Nanobody design against a Bacillales antibiotic biosynthesis monooxygenase

Target, an antibiotic biosynthesis monooxygenase from Bacillales: MHIIHAHIHVKEEKRDAFLEEVKPLITGSQAEEGNITYRLYEDTEAPNQFVMLEEWVDQKAIDIHNETEHFKNFGKKAKDYFKQAPEVKVFAVTEQ

Starting nanobody, numbered sequentially along the chain: QVQLVETGGGLVQAGGSLRLSCAASGSTLSIYEVGWFRQAPGKEREFVATISGSGSFTYYADSVKGRFTISRDNGKNMVYLQMHSLKPEDTAIYYCAAALRAWYEDPDSFRYWGQGTQVTVSS

All structures and binding outcomes here came from computational predictions, and none was measured.

Trial 1 introduced F57R+Y104V into the starting nanobody. F57, in CDR2, lay against target D63, I64 and E67, while Y104, in CDR3, had no consistent contact. The pair was predicted to impair binding severely. No reliable bound arrangement emerged, so the new side chains could not be placed, though losing the aromatic packing at 57 was a plausible cause.

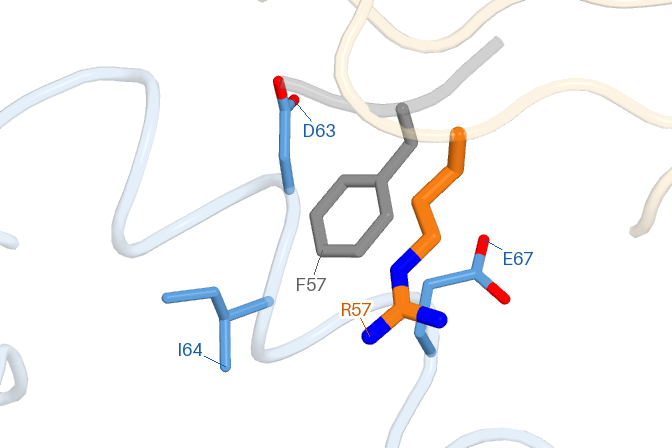
F57R near target D63, I64 and E67, with the old side chain in gray, the new one in orange and target residues in blue. Throughout, dashed lines are the polar contacts of just the one model drawn; the text goes by what most predictions agree on, which may be fewer bonds.

Trial 2 tested S52L+Y104L. S52, in CDR2, had hydrogen-bonded to target D63, and Y104 had no regular partner. The predicted effect was deleterious. L52 still rested on D63 but had no hydroxyl to offer its carboxylate, the likelier problem because L104 also made no lasting contact.

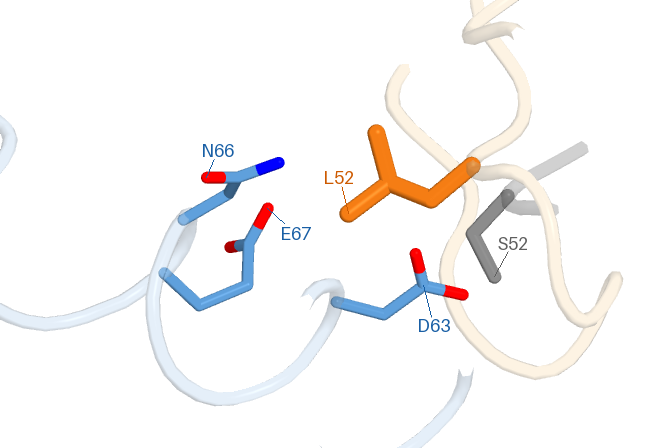
S52L with target D63, N66 and E67.

Trial 3 made the single mutation Y59H in CDR2, where the tyrosine hydrogen-bonded to target E67. This was predicted to improve binding, and the variant became the current lead. Histidine kept the same bond, so the contacts did not explain the gain, although a shorter donor may have suited the spacing better.

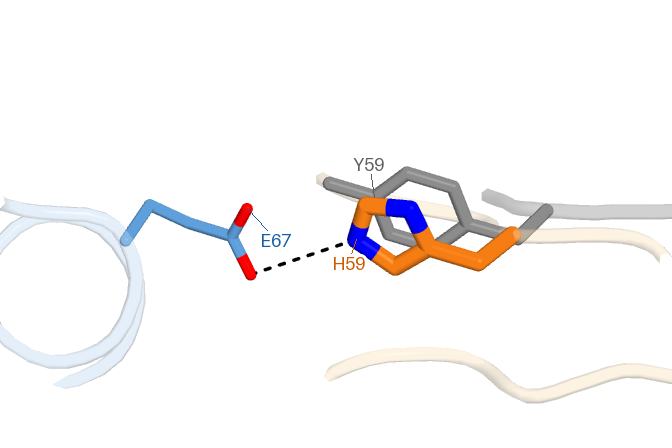
Y59H beside target E67.

Trial 4 applied L100F+R111K to CDR3. L100 sat on the target's strand residues V88 and V90, and R111 only grazed target P86. Together the mutations were predicted to impair binding. F100 covered the same valines and K111 had no stable contact. A rigid ring may have fitted that surface less well than leucine, but the two effects could not be separated.

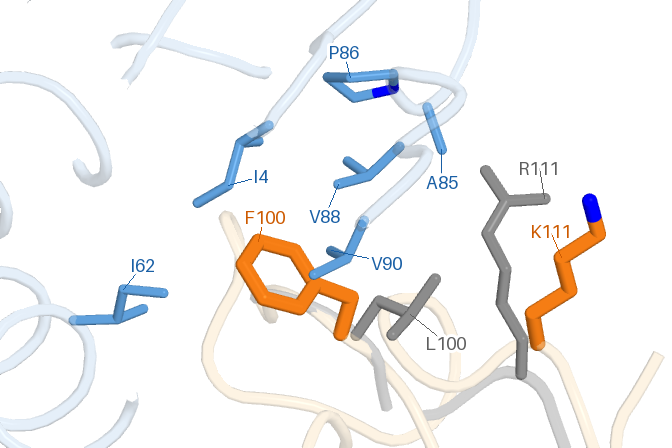
L100F+R111K among target I4, I62, A85, P86, V88 and V90.

In trial 5, the mutation was Y104W. In the current lead, Y104 had settled against target G75 and K79. The change was predicted to be neutral and was not kept. Tryptophan lay against A78 and K79 on the same target helix, suggesting that either large aromatic could serve at this stage.

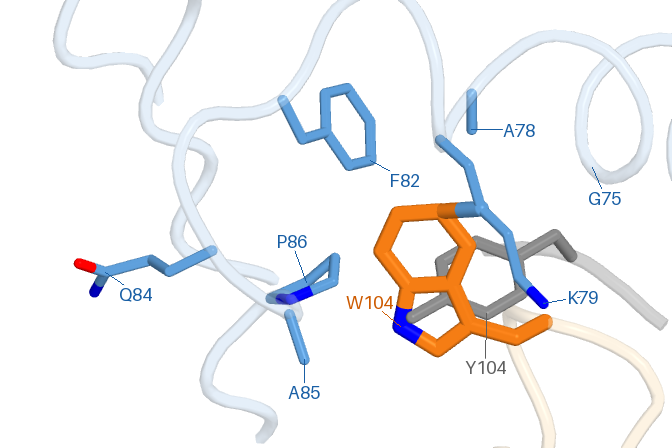
Y104W with target G75, A78, K79, F82, Q84, A85 and P86.

Trial 6 combined G53A+R101Q. The backbone of G53, in CDR2, hydrogen-bonded to target D63, while R101, in CDR3, formed a salt bridge with target E54 and leaned on F71. The combination was predicted to be beneficial and was carried forward. A53 kept the backbone bond and added packing on target Q59. Q101 gave up the salt bridge but hydrogen-bonded to target N66 and packed against F71 and V88.

Elsewhere, binder H59, Y104 and D108 gained packing on target E67, A85 and K79, respectively, while binder S54 lost its packing on K60. The shorter, neutral glutamine may have let CDR3 seat better, though the alanine could also have contributed.

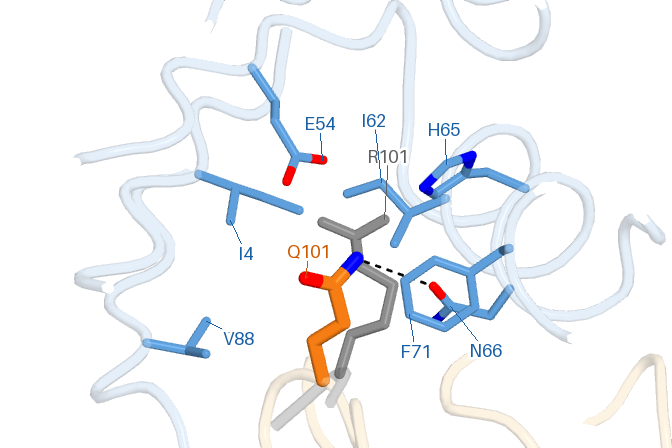
R101Q surrounded by target I4, E54, I62, H65, N66, F71 and V88.

Trial 7 tested S54G+R111Q. S54, in CDR2, bonded to target D63 through both backbone and side chain, whereas R111 had no persistent contact. These mutations were predicted to impair binding. G54 retained only the backbone bond, Q111 brushed target P86, and binder W103 picked up target I8. The missing hydroxyl was the most evident cost.

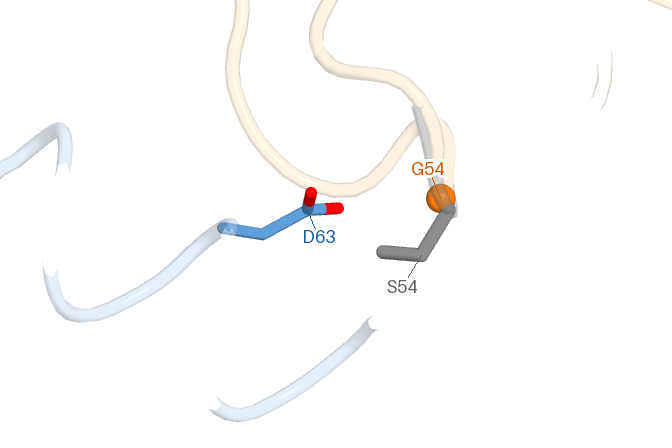
S54G next to target D63.

Trial 8 changed the same turn with A53N+S54D. Both original residues hydrogen-bonded to target D63, and A53 also touched target Q59. The pair was predicted to be deleterious. N53 packed on Q59 and D63 without the backbone bond, and D54 put a negative charge beside D63. Binder S52 lost its hold on D63 too, while packing on target K79 passed from binder D108 to D106. Charge repulsion probably helped unsettle the hydrogen-bond network.

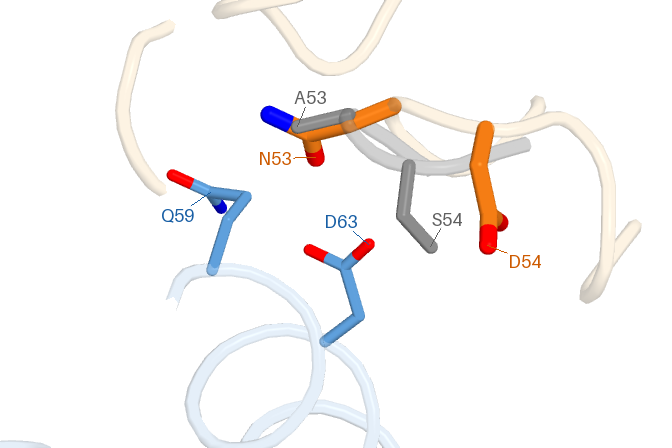
A53N+S54D with target Q59 and D63.

Trial 9 introduced H59N+D108W. H59 bonded to and packed on target E67, and D108, in CDR3, formed a salt bridge with target K79. The mutations were predicted to impair binding strongly. N59 scarcely reached E67, while W108 spread across target K79, K83, Q84 and A85. That broader contact apparently could not replace the lost polar interactions.

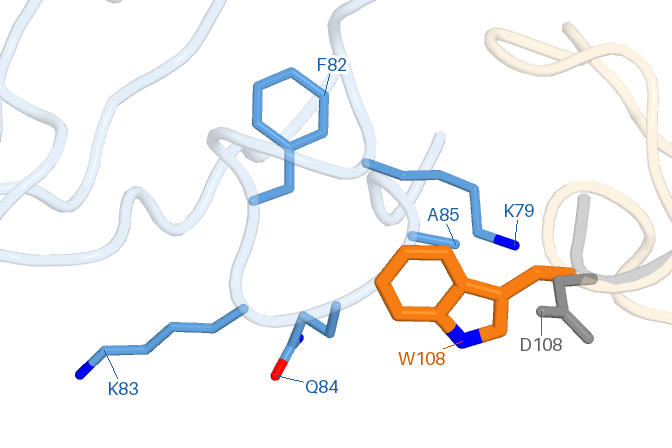
D108W near target K79, F82, K83, Q84 and A85.

Trial 10 paired I31P+S56H. I31, in CDR1, lightly touched target H2, Q59 and V90, and S56, in CDR2, skimmed target K60 and D63. The predicted effect was neutral, and the current lead stayed in place. P31 only grazed Q59, and H56 packed on K60. These peripheral positions seemed tolerant, unless a gain and a loss had cancelled out.

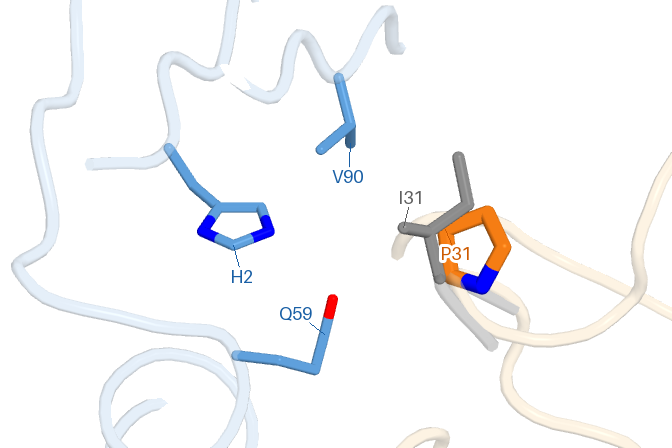
I31P with target H2, Q59 and V90.

Trial 11 tested S56T+Y104S. S56 was only marginally engaged, but Y104 by then packed against target A78, K79, F82 and A85 and hydrogen-bonded to the Q84 backbone. This variant was predicted to impair binding. T56 remained marginal near target K60, S104 just reached target G75, and binder W103 lost contact with target A6, L25 and F74. Removing the ring probably loosened the neighboring tryptophan as well.

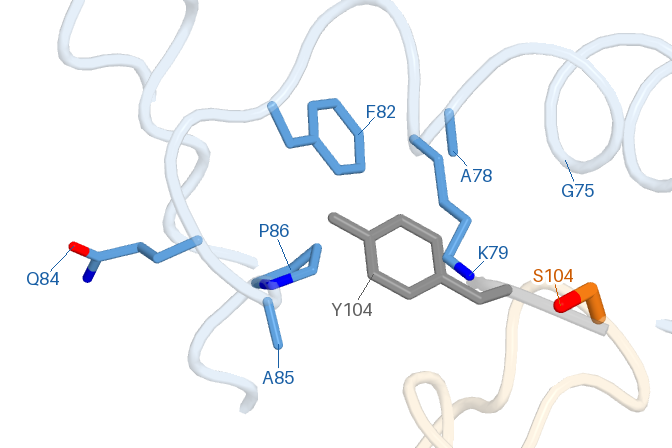
Y104S with target G75, A78, K79, F82, Q84, A85 and P86.

In trial 12, F57L+L100Y replaced the phenylalanine covering target D63, I64 and E67 and the leucine on target V88 and V90. The result was predicted to be strongly deleterious. L57 kept only a faint contact with E67. Y100 stayed on the valines, but binder Q101 lost its packing on V88, and binder D108 its packing on target K79. Leucine at 57 seemed too small to cover the helix, and the ring at 100 may have added to the cost.

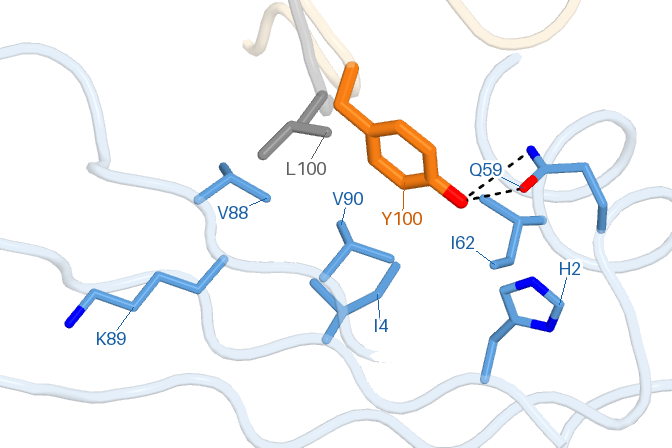
L100Y among target H2, I4, Q59, I62, V88, K89 and V90.

Trial 13 made Y104M alone, replacing the tyrosine that lay on target A78, K79, F82 and A85 and bonded to the Q84 backbone. Methionine was predicted to impair binding. It kept A78, K79 and A85 but lost F82 and the hydrogen bond. Binder W103 gained target I8, while binder D108 lost its salt bridge to K79. A flexible hydrophobic chain appeared to be a poor substitute for a broad ring here.

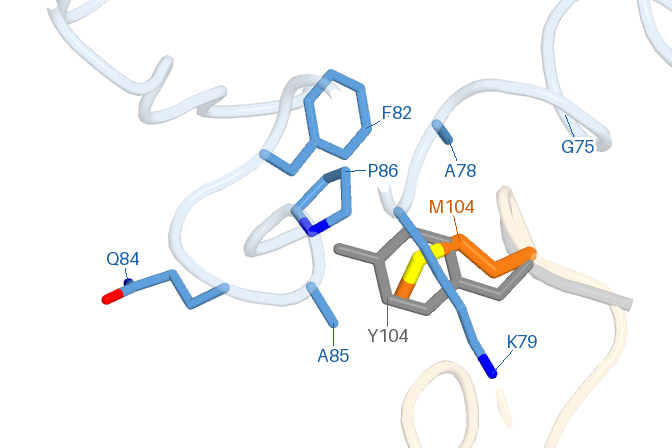
Y104M with target G75, A78, K79, F82, Q84, A85 and P86.

Trial 14 combined I31T+S54T. I31 had only glancing contacts with target H2, Q59 and V90, and S54 hydrogen-bonded to target D63. The pair was predicted to improve binding and became the current lead. T31 packed on Q59 and V90. T54 preserved the backbone and side-chain bonds to D63 while packing on target Q59, K60 and D63, and binder S56 also settled against K60. Threonine at 54 plausibly helped by adding a methyl group while keeping the hydroxyl, but neither mutation was tested alone.

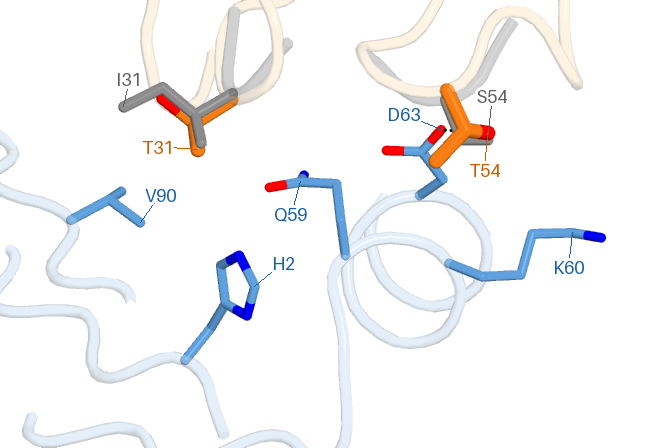
I31T+S54T with target H2, Q59, K60, D63 and V90.

Trial 15 introduced A53Y+S109M. A53 touched target Q59 and bonded to D63 through its backbone, while S109, in CDR3, had no regular contact. The prediction was for greatly impaired binding. Y53 kept the bond but packed on target I62 and D63, and M109 reached target P86. Binder S30 and E33 gained hydrogen bonds to target Q59 and N66, yet binder S56, L100 and W103 lost contact with target K60, K89 and L25, respectively. The added bulk may have shifted the whole nanobody.

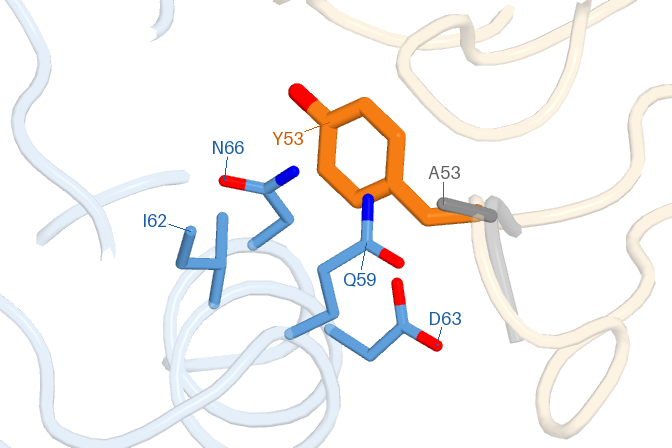
A53Y with target Q59, I62, D63 and N66.

Trial 16 tested H59Y+Q101G. H59 engaged target E67, and Q101 bonded to target N66 and packed on F71 and V88. This was predicted to be highly deleterious. The restored tyrosine kept the E67 contacts, but G101 hardly touched N66 or F71. Binder W103 moved from target A6 and L25 toward G75 and A78, and binder Y104 lost A78. Glycine probably left CDR3 poorly supported, on top of reversing a mutation earlier predicted to be beneficial.

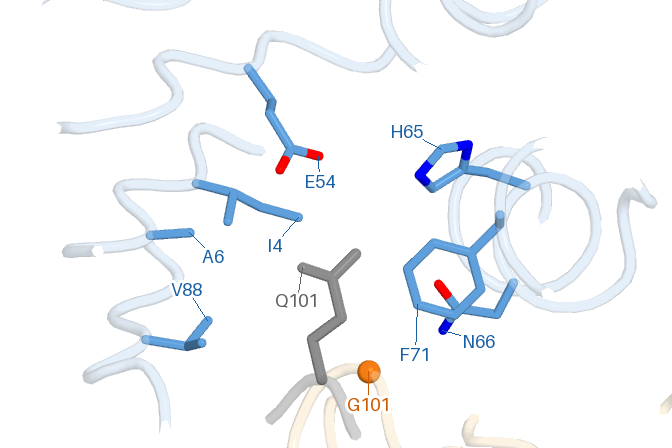
Q101G with target I4, A6, E54, H65, N66, F71 and V88.

Trial 17 made G55K+A102T. G55, in CDR2, only brushed target D63, and A102, in CDR3, was equally marginal at target F71. The mutations were predicted to impair binding severely. The contacts were essentially unchanged and offered no explanation. These small residues may have been needed for loop shape, since glycine allows turns that other residues resist.

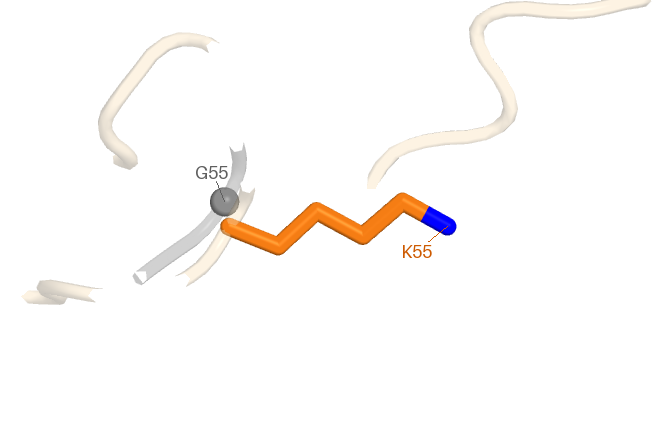
G55K, with no target residue close enough to be drawn.

Trial 18 paired S52N+Y104W. S52 hydrogen-bonded to target D63, and Y104 combined its packing with bonds to the backbone of target Q84 and A85. The variant was predicted to be strongly deleterious. N52 touched D63 without bonding, binder A53 lost its bond to D63, and binder S56 and F57 came away from target K60 and I64. W104 packed broadly, extending to target P86, but lost the backbone bonds. The disturbed CDR2 was the likelier cause, although Y104W had been predicted neutral only before tyrosine formed those bonds.

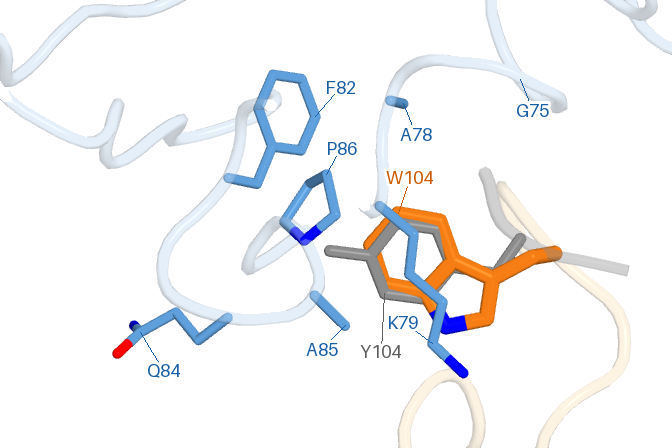
Y104W with target G75, A78, K79, F82, Q84, A85 and P86.

Trial 19 tested S52D+L100A, replacing the serine bonded to target D63 and the leucine spanning target V88, K89 and V90. The pair was predicted to impair binding. D52 brought a negative charge close to target D63 and E67, A100 reached only V88, and binder D108 lost its packing on target K79. Both repulsion and reduced hydrophobic coverage probably contributed.

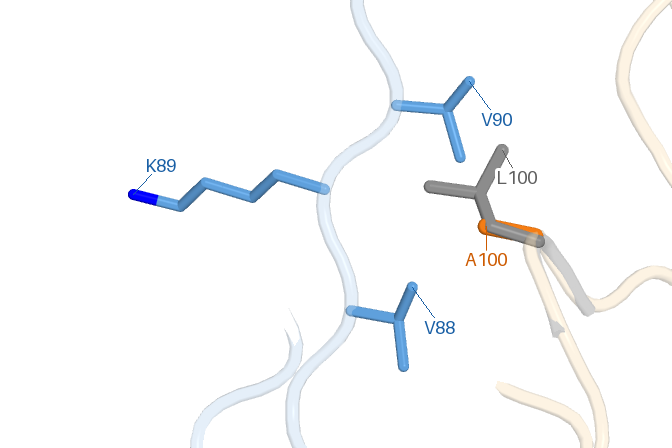
L100A with target V88, K89 and V90.

The best design was the one from trial 14, carrying I31T+G53A+S54T+Y59H+R101Q. It was predicted to bind far better than the starting nanobody, with a confidently modelled interface.

Final sequence: QVQLVETGGGLVQAGGSLRLSCAASGSTLSTYEVGWFRQAPGKEREFVATISATGSFTHYADSVKGRFTISRDNGKNMVYLQMHSLKPEDTAIYYCAAALQAWYEDPDSFRYWGQGTQVTVSS

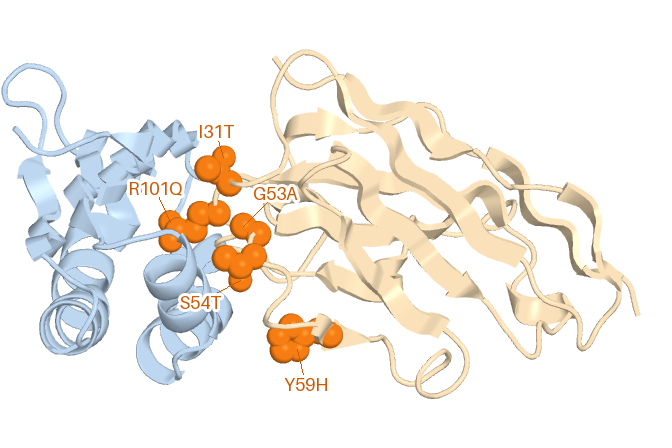
The final complex, with the target in pale blue, the binder in pale orange and side chains that differ from the start as orange spheres.

Overall, the predictions favored a compact, hydrogen-bonding CDR2 around target D63: serine at binder position 52, alanine at 53 and threonine at 54, with G55 preserved. Along the same stretch of the target, they favored F57 covering D63, I64 and E67, and H59 bonding to E67. Binder T31 added packing on target Q59 and V90 at the edge.

In CDR3, they favored leucine at 100 on the target's V88 to V90 strand and glutamine at 101 between target N66, F71 and V88. Binder W103, never mutated, lay among target A6, L25, F71, F74, F82 and P86. Tyrosine suited 104, offering both a ring for packing and a hydroxyl for the backbone of target Q84 and A85, while binder D106 and D108 paired with target K79.

The predictions argued against acidic residues near target D63, losing the hydroxyl at binder 52 or 54, bulk at 53, non-aromatic residues at 57 or 104, larger or smaller replacements for L100, glycine at 101, and giving up the salt bridge from D108. Most of these cautions came from paired mutations, so they were less certain for any one position than the results for Y59H and Y104M.